A minibinder against YtfP

The starting design is a 79-residue minibinder directed at YtfP, a gamma-glutamylcyclotransferase family protein from Gammaproteobacteria. All structures and binding effects here are model predictions, so experiments might show something different.

Target: MTEDYLFVYGTLRKDNARHDLLHRYCEFIALGRLQGSLYQVSHYPGVILSDDSRQQVIGEVYRINNKELLLAQLDDYEECSASFCEPHEYVRSRHNITLADGGQLNAWVYLYNRPTTGLKLIPSGDYLNP

Starting design: MSYSVKYSKRRKRLYVRGLDGSYSMIYDMNKNILTIYPRSKKMPDEKAMKYVNEFMKDIGLKLKPENIIIDYKYASLYQ

Folding the sequences together gives this model.
Amino acid sequence: MTEDYLFVYGTLRKDNARHDLLHRYCEFIALGRLQGSLYQVSHYPGVILSDDSRQQVIGEVYRINNKELLLAQLDDYEECSASFCEPHEYVRSRHNITLADGGQLNAWVYLYNRPTTGLKLIPSGDYLNP
Amino acid sequence: MSYSVKYSKRRKRLYVRGLDGSYSMIYDMNKNILTIYPRSKKMPDEKAMKYVNEFMKDIGLKLKPENIIIDYKYASLYQ
């Protein structure tokens, strides 16, 4: 078991300012979907998982070339590494992603970890096309 | 100082960790809200507010009561 994947749905996506964090350590595979709800948290989004299959979040799937270095940098960027006090606003875990071609894989995802009360839902599920 | 502080420029936050391990705080500079997170549901509100007031005094922060939150929801995660 040698391959790890990353699913990004917000500020790490291709057209966003911090996509540069992915360049050295990742290779784009496909667009994909995560079953969840996308919220506008602040000037950045967050996702929670959903049991409703009609709720889908659009994102980009990458193959990870250097897992430990990449995830350490991303944990710091998402402010969920050990140097940040808990509760963390985002938590990282693996989830099933459906690729654009219908294939499936497990990818690391940064999920929102606070209440969504009062947050604006992004109905499209797509941060780049709200 | 009875706590450590970490600044997030990107999120405009101060992260505060009590050195005795009994609480954390987050000051959201954009919303001007300070939330204290006790590590035990048994911490009285008065004790939580003593930590809050110490921090606010140390950094020269003055907040209205509606901008100070004591949040016990995450205390069970630290047992």

The binder lays its strands against a largely acidic stretch of the target, from Y77 to Y90. Binder R10 and R11 reach from a loop toward target Y77, E78 and E79, while binder R13 pairs with target E89. Binder K6, Y15, R17 and S24 meet the target loop around F84 and C85, and binder Y37, Y74 and Y78 rest against target E86 and P87. Each variant makes replacements in the binder and is compared with the current lead, initially this design.

1. R39->K and K64->E change two loop residues, neither in steady contact with the target. Predicted binding is essentially unchanged, and the starting design remains the lead. Binder K39 gains a hydrogen bond to the backbone of target E86, while binder E64 makes no lasting contact. An extra hydrogen bond need not bring a net gain.

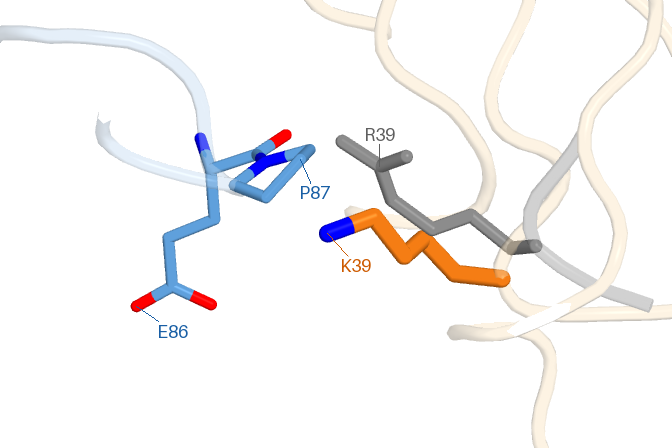
R39->K near target E86 and P87, with the old side chain in gray, the new one in orange and target residues in blue. Only one of the repeated predictions is pictured each time, with dashes for its possible hydrogen bonds; the discussion ignores those that don't recur across predictions.

2. K6->V replaces a first-strand lysine lying against target S83 and F84, and Y37->Q replaces a fourth-strand tyrosine resting on target P87. The pair is predicted to diminish binding and is dropped. No reliable bound arrangement emerges, so new contacts cannot be read. Valine has less reach than lysine and glutamine lacks a ring to stack on proline, but either loss could be responsible.

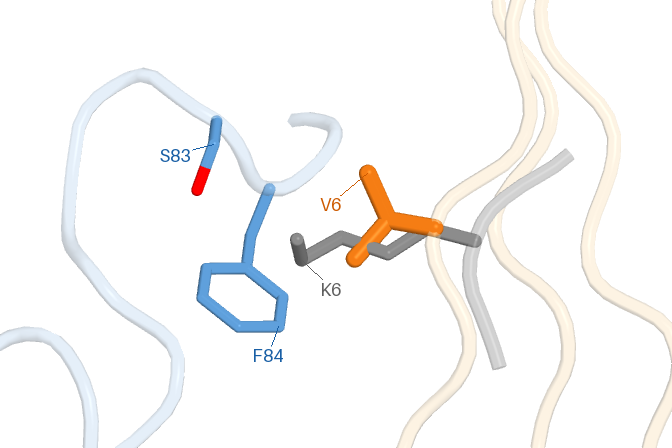
K6->V beside target S83 and F84.

3. K6->E alters the same lysine over target S83 and F84, while K73->A shortens a loop residue that grazes target P115. Binding is predicted to diminish, so neither is kept. Again the binder's placement is uncertain. A negative charge may be unwelcome near so many target glutamates, though its effect cannot be separated from the alanine's.

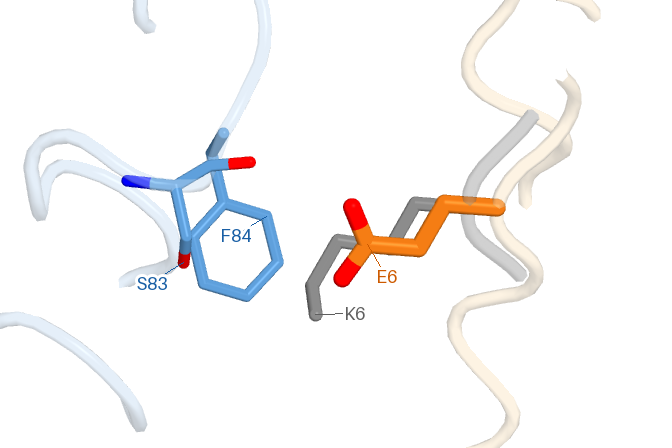
K6->E with target S83 and F84.

4. R11->K changes the loop arginine that forms salt bridges with target E78, E79 and E89 and leans on target Y90. S24->T changes a third-strand serine that touches target C85 and hydrogen-bonds to the backbone of target E86. Predicted binding holds about level, and the lead stands. Binder T24 preserves both contacts, as its hydroxyl allows. Binder K11 lies against target Y44 and E79, retaining only the bridge to target E89, and binder R10 and R17 each lose a hydrogen bond. The contacts do not explain why these losses cost so little.

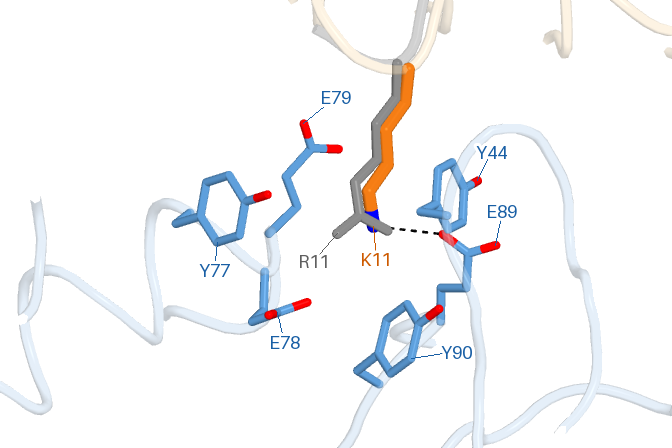
R11->K among target Y44, E78, E79, E89 and Y90.

5. K6->L revisits the lysine on target S83 and F84. R13->H replaces a second-strand arginine that hydrogen-bonds to target Y44 and pairs with target E89, but sits near the like charge of target R114. No appreciable change in binding is predicted, and neither replacement is adopted. Binder L6 still covers target F84, binder H13 hydrogen-bonds to target R114, and binder N30 reaches target S42. Position 6 may need nonpolar reach more than charge, while relief of repulsion at position 13 may offset the lost salt bridge.

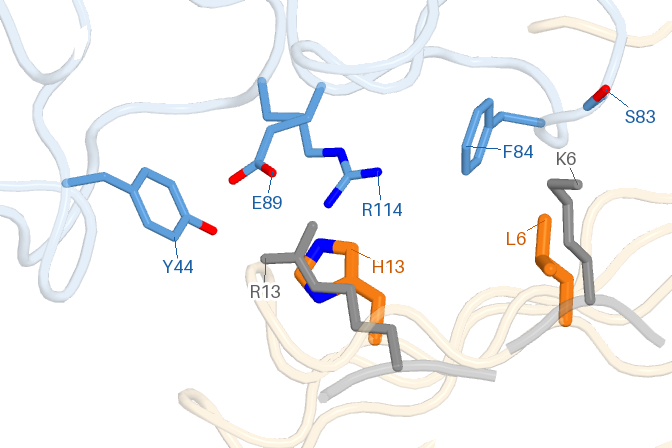
R13->H and K6->L with target Y44, S83, F84, E89 and R114.

6. S22->T in a loop and T35->E in the fourth strand alter residues with no steady target contact. Together they are predicted to boost binding, and this variant becomes the current lead. Binder T22 stays off the interface, but binder E35 forms a salt bridge with target R114, which no longer lies close to binder R13. Giving that target arginine an opposite charge is the likely benefit, although the replacements are not tested separately.

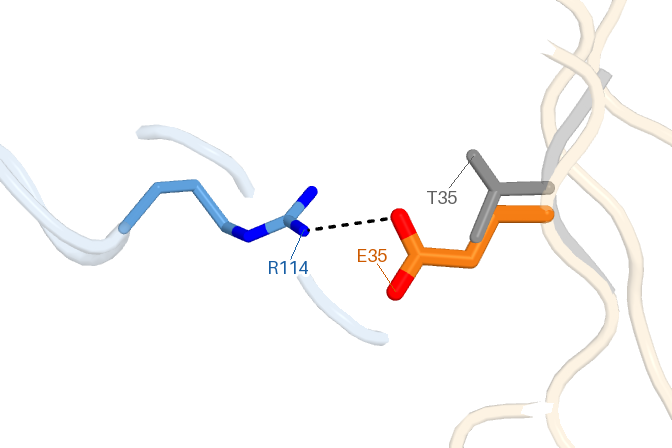
T35->E next to target R114.

7. S8->G removes a first-strand side chain that hydrogen-bonds to target E79. R11->K replaces the arginine now spread across target Y44, E78, E79, E89 and Y90. The prediction is a boost in binding, and both enter the lead. Binder G8 only brushes the target, while binder K11 bridges to target E89. The backbones of binder R10 and K11 now hydrogen-bond to target E79, and binder R10 gains a salt bridge with target E78. Removing the serine may let the loop settle around target E79.

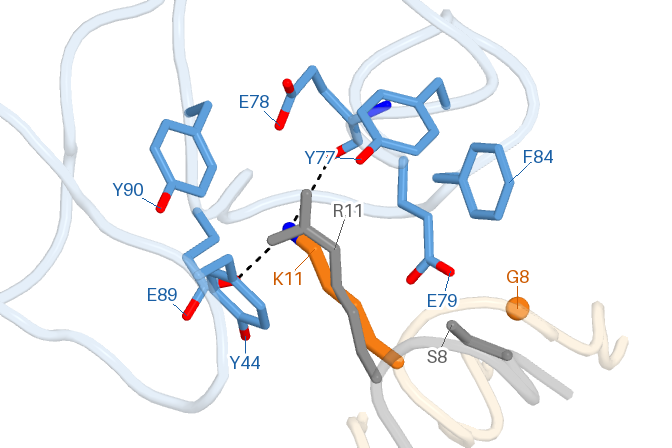
R11->K and S8->G with target Y44, E78, E79, F84 and E89.

8. K11->R restores arginine where lysine lies against target Y44 and E79 and pairs with target E89. This is predicted to boost binding further and is carried forward. Binder R11 adds packing on target E78 and Y90 and a salt bridge with target E78, so its broader coverage probably helps. The backbone of binder K9 also bonds to target E79. This lead differs from variant 6 only by S8->G, showing that the glycine is itself favorable in the predictions.

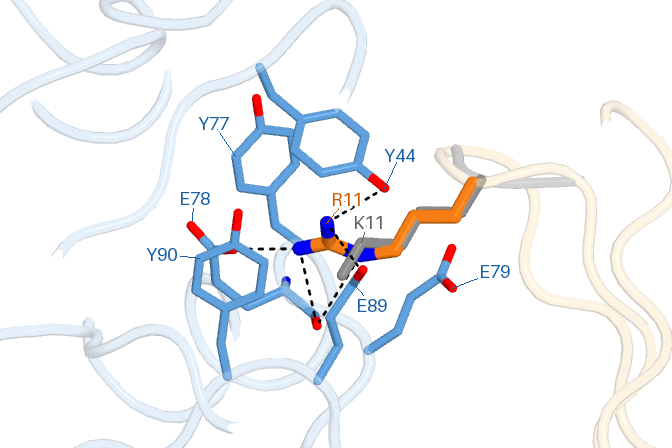
K11->R amid target Y44, E78, E79, E89 and Y90.

9. R13->K replaces the arginine that hydrogen-bonds to target Y44 and pairs with target E89. A boost in binding is predicted, making this the current lead. Binder K13 keeps the salt bridge and gives up the hydrogen bond, while binder R11 releases target E89. Binder R10, K12 and N30 all gain contact with target H43. The slimmer lysine may supply the charge while allowing a closer approach to that histidine.

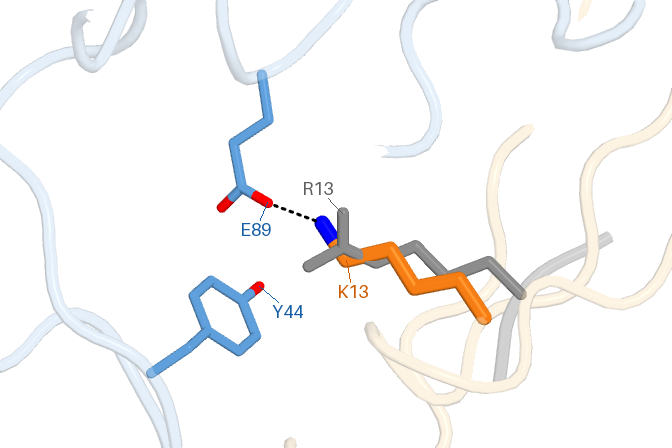
R13->K near target Y44 and E89.

10. S24->F puts a large ring in place of the serine touching target C85 and bonding to the backbone of target E86. L77->K changes a second-helix residue without steady target contact. The combination is predicted to diminish binding and is set aside. Binder F24 still touches target C85 but cannot form the hydrogen bond, and binder K77 finds no partner. Position 24 is the likelier cause.

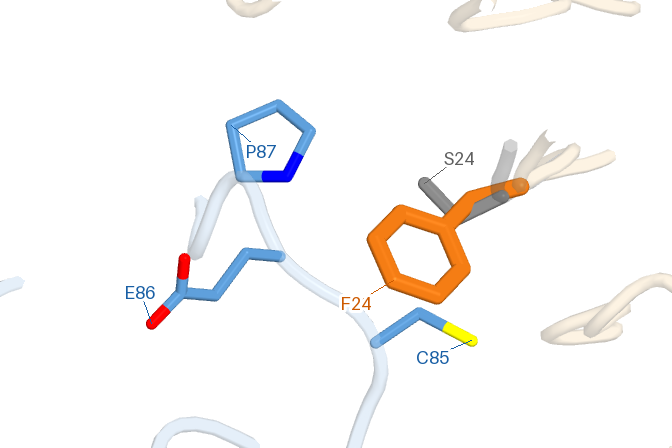
S24->F beside target C85, E86 and P87.

11. S24->F now comes alone, replacing the same serine at target C85 and E86. It too is predicted to diminish binding, leaving the lead unchanged. The hydrogen bond disappears, and binder Y74 stops packing against target R114. Phenylalanine is therefore enough to cause the predicted loss. Since threonine was tolerated in variant 4, the site appears to suit a small hydroxyl-bearing side chain.

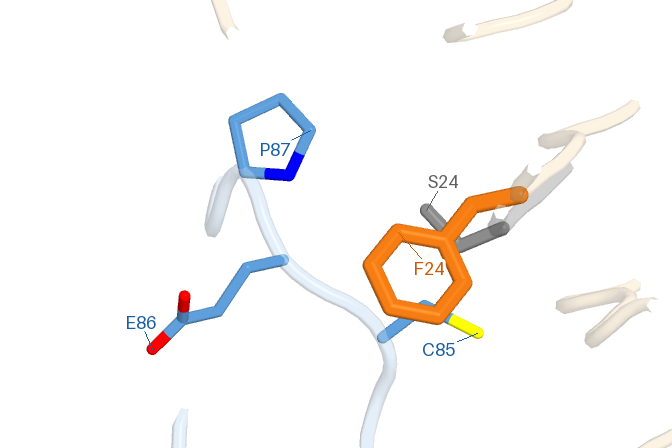
S24->F with target C85, E86 and P87.

12. K13->Y replaces the lysine paired with target E89. Predicted binding diminishes, so the lysine stays. Binder Y13 lies against target E89 and hydrogen-bonds to it, and binder R11 resumes its bridge there. However, binder K12 and N30 leave target H43, and binder Y74 loses its packing on target R114. Like arginine, the bulky ring may hinder the fit that lysine permits.

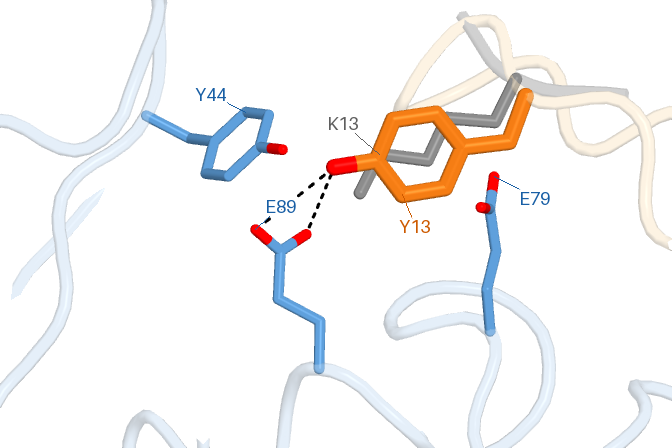
K13->Y among target Y44, E79 and E89.

13. M25->I changes a third-strand residue that only grazes target C85. It is predicted to leave binding much as it is and is not retained. Binder I25 is equally peripheral, although neighboring binder I26 now rests on target C85. This exchange of nonpolar residues probably lies too far from the interface to matter.

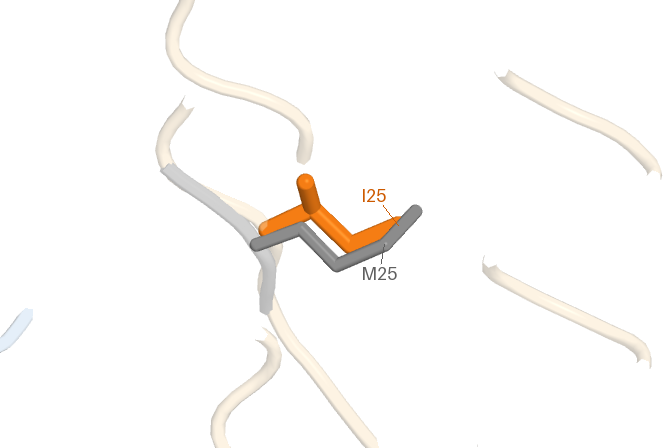
M25->I, with no target residue close enough to be drawn.

14. S24->F, at the serine contacting target C85 and E86, is paired with K47->E, at a first-helix lysine without steady target contact. The variant is predicted to diminish binding and is discarded. Binder E47 stays clear of the target, and binder N30 gains a hydrogen bond to target S42. The losses match those of variant 11, so the phenylalanine probably accounts for the result.

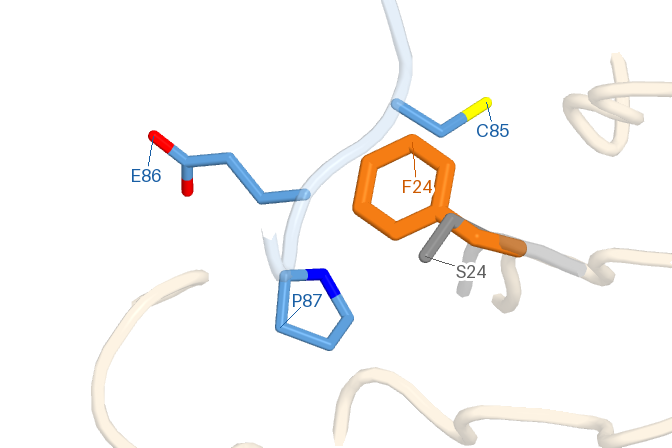
S24->F near target C85, E86 and P87.

15. R17->I replaces a second-strand arginine that lies on target C85 and hydrogen-bonds to the backbone of target A82. E35->Q neutralizes the partner of target R114. Diminished binding is predicted, and the lead is unaltered. Binder I17 keeps only the packing on target C85. Binder Q35 makes no steady contact, and binder Y37 and Y74 also let go of target R114. The salt bridge may organize that cluster, but either replacement could contribute to the loss.

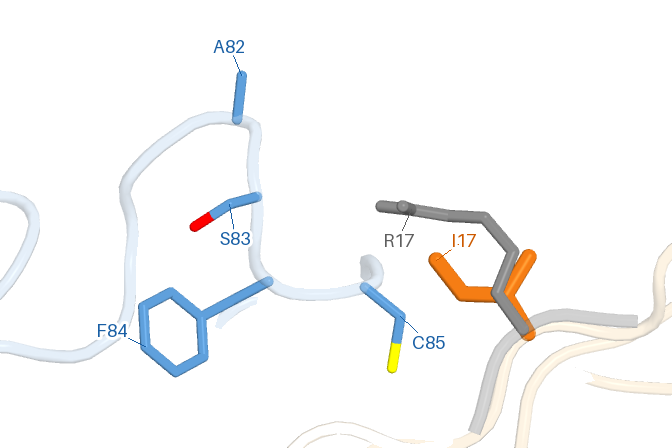
R17->I with target A82, S83, F84 and C85.

16. K13->R changes the lysine paired with target E89, and R17->M changes the arginine contacting target A82 and C85. These are predicted to diminish binding sharply, and both are dropped. Binder R13 regains target Y44, but binder K12 and N30 lose target H43, and binder Y74 stops packing on target R114. Binder M17 touches target C85 but cannot donate a hydrogen bond to target A82. Undoing variant 9 probably explains part of the drop, and methionine may add to it.

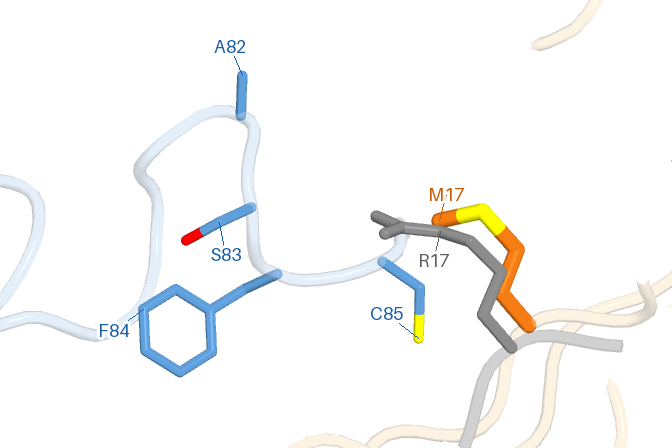
R17->M beside target A82, S83, F84 and C85.

17. R11->L replaces the arginine covering target Y44, E78, E79 and Y90, including a salt bridge with target E78. Predicted binding stays about the same, and the lead keeps arginine. Binder L11 lies against target Y44, E79, E89 and Y90 and preserves the backbone bond to target E79, while binder S24, N30 and Y74 each lose a hydrogen bond. Arginine and leucine both reach target Y90, which lysine does not, suggesting that coverage matters more than charge here.

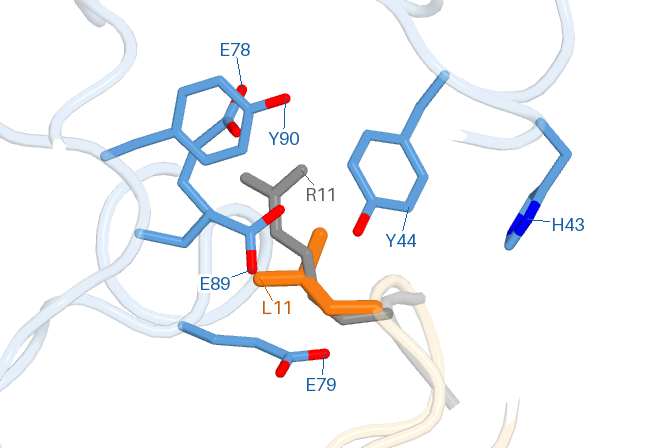
R11->L among target Y44, E78, E79, E89 and Y90.

The best design overall is variant 9, carrying S8->G, R13->K, S22->T and T35->E. It is predicted to bind far better than the starting design, and its interface is modelled with confidence.

Final design: MSYSVKYGKRRKKLYVRGLDGTYSMIYDMNKNILEIYPRSKKMPDEKAMKYVNEFMKDIGLKLKPENIIIDYKYASLYQ

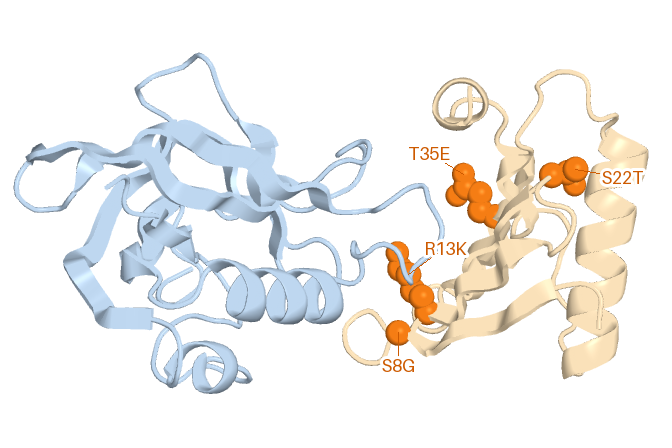
The final complex, with the target in pale blue, the binder in pale orange and side chains that differ from the start as orange spheres.

The predictions favor a binder whose loop backbone, at positions 9 to 11, hydrogen-bonds to target E79, with glycine at binder position 8. Binder position 11 suits arginine or leucine, which cover target Y44 and Y90. Binder position 13 does best with lysine, pairing with target E89 while its neighbors reach target H43. Glutamate at binder position 35 appears to suit target R114, though it is only changed alongside other replacements.

Along the target loop from A82 to P87, the predictions favor a small hydroxyl-bearing residue at binder position 24. More tentatively, they support lysine or leucine at binder position 6, arginine at 17 and tyrosine at 37. Binder R10, Y15, Y74 and Y78 also carry the interface but are never varied. The clearest choices to avoid are phenylalanine at binder position 24 and tyrosine or arginine at 13. Valine or glutamate at 6, nonpolar residues at 17 and glutamine at 35 or 37 are suspect, but are seen only in pairs.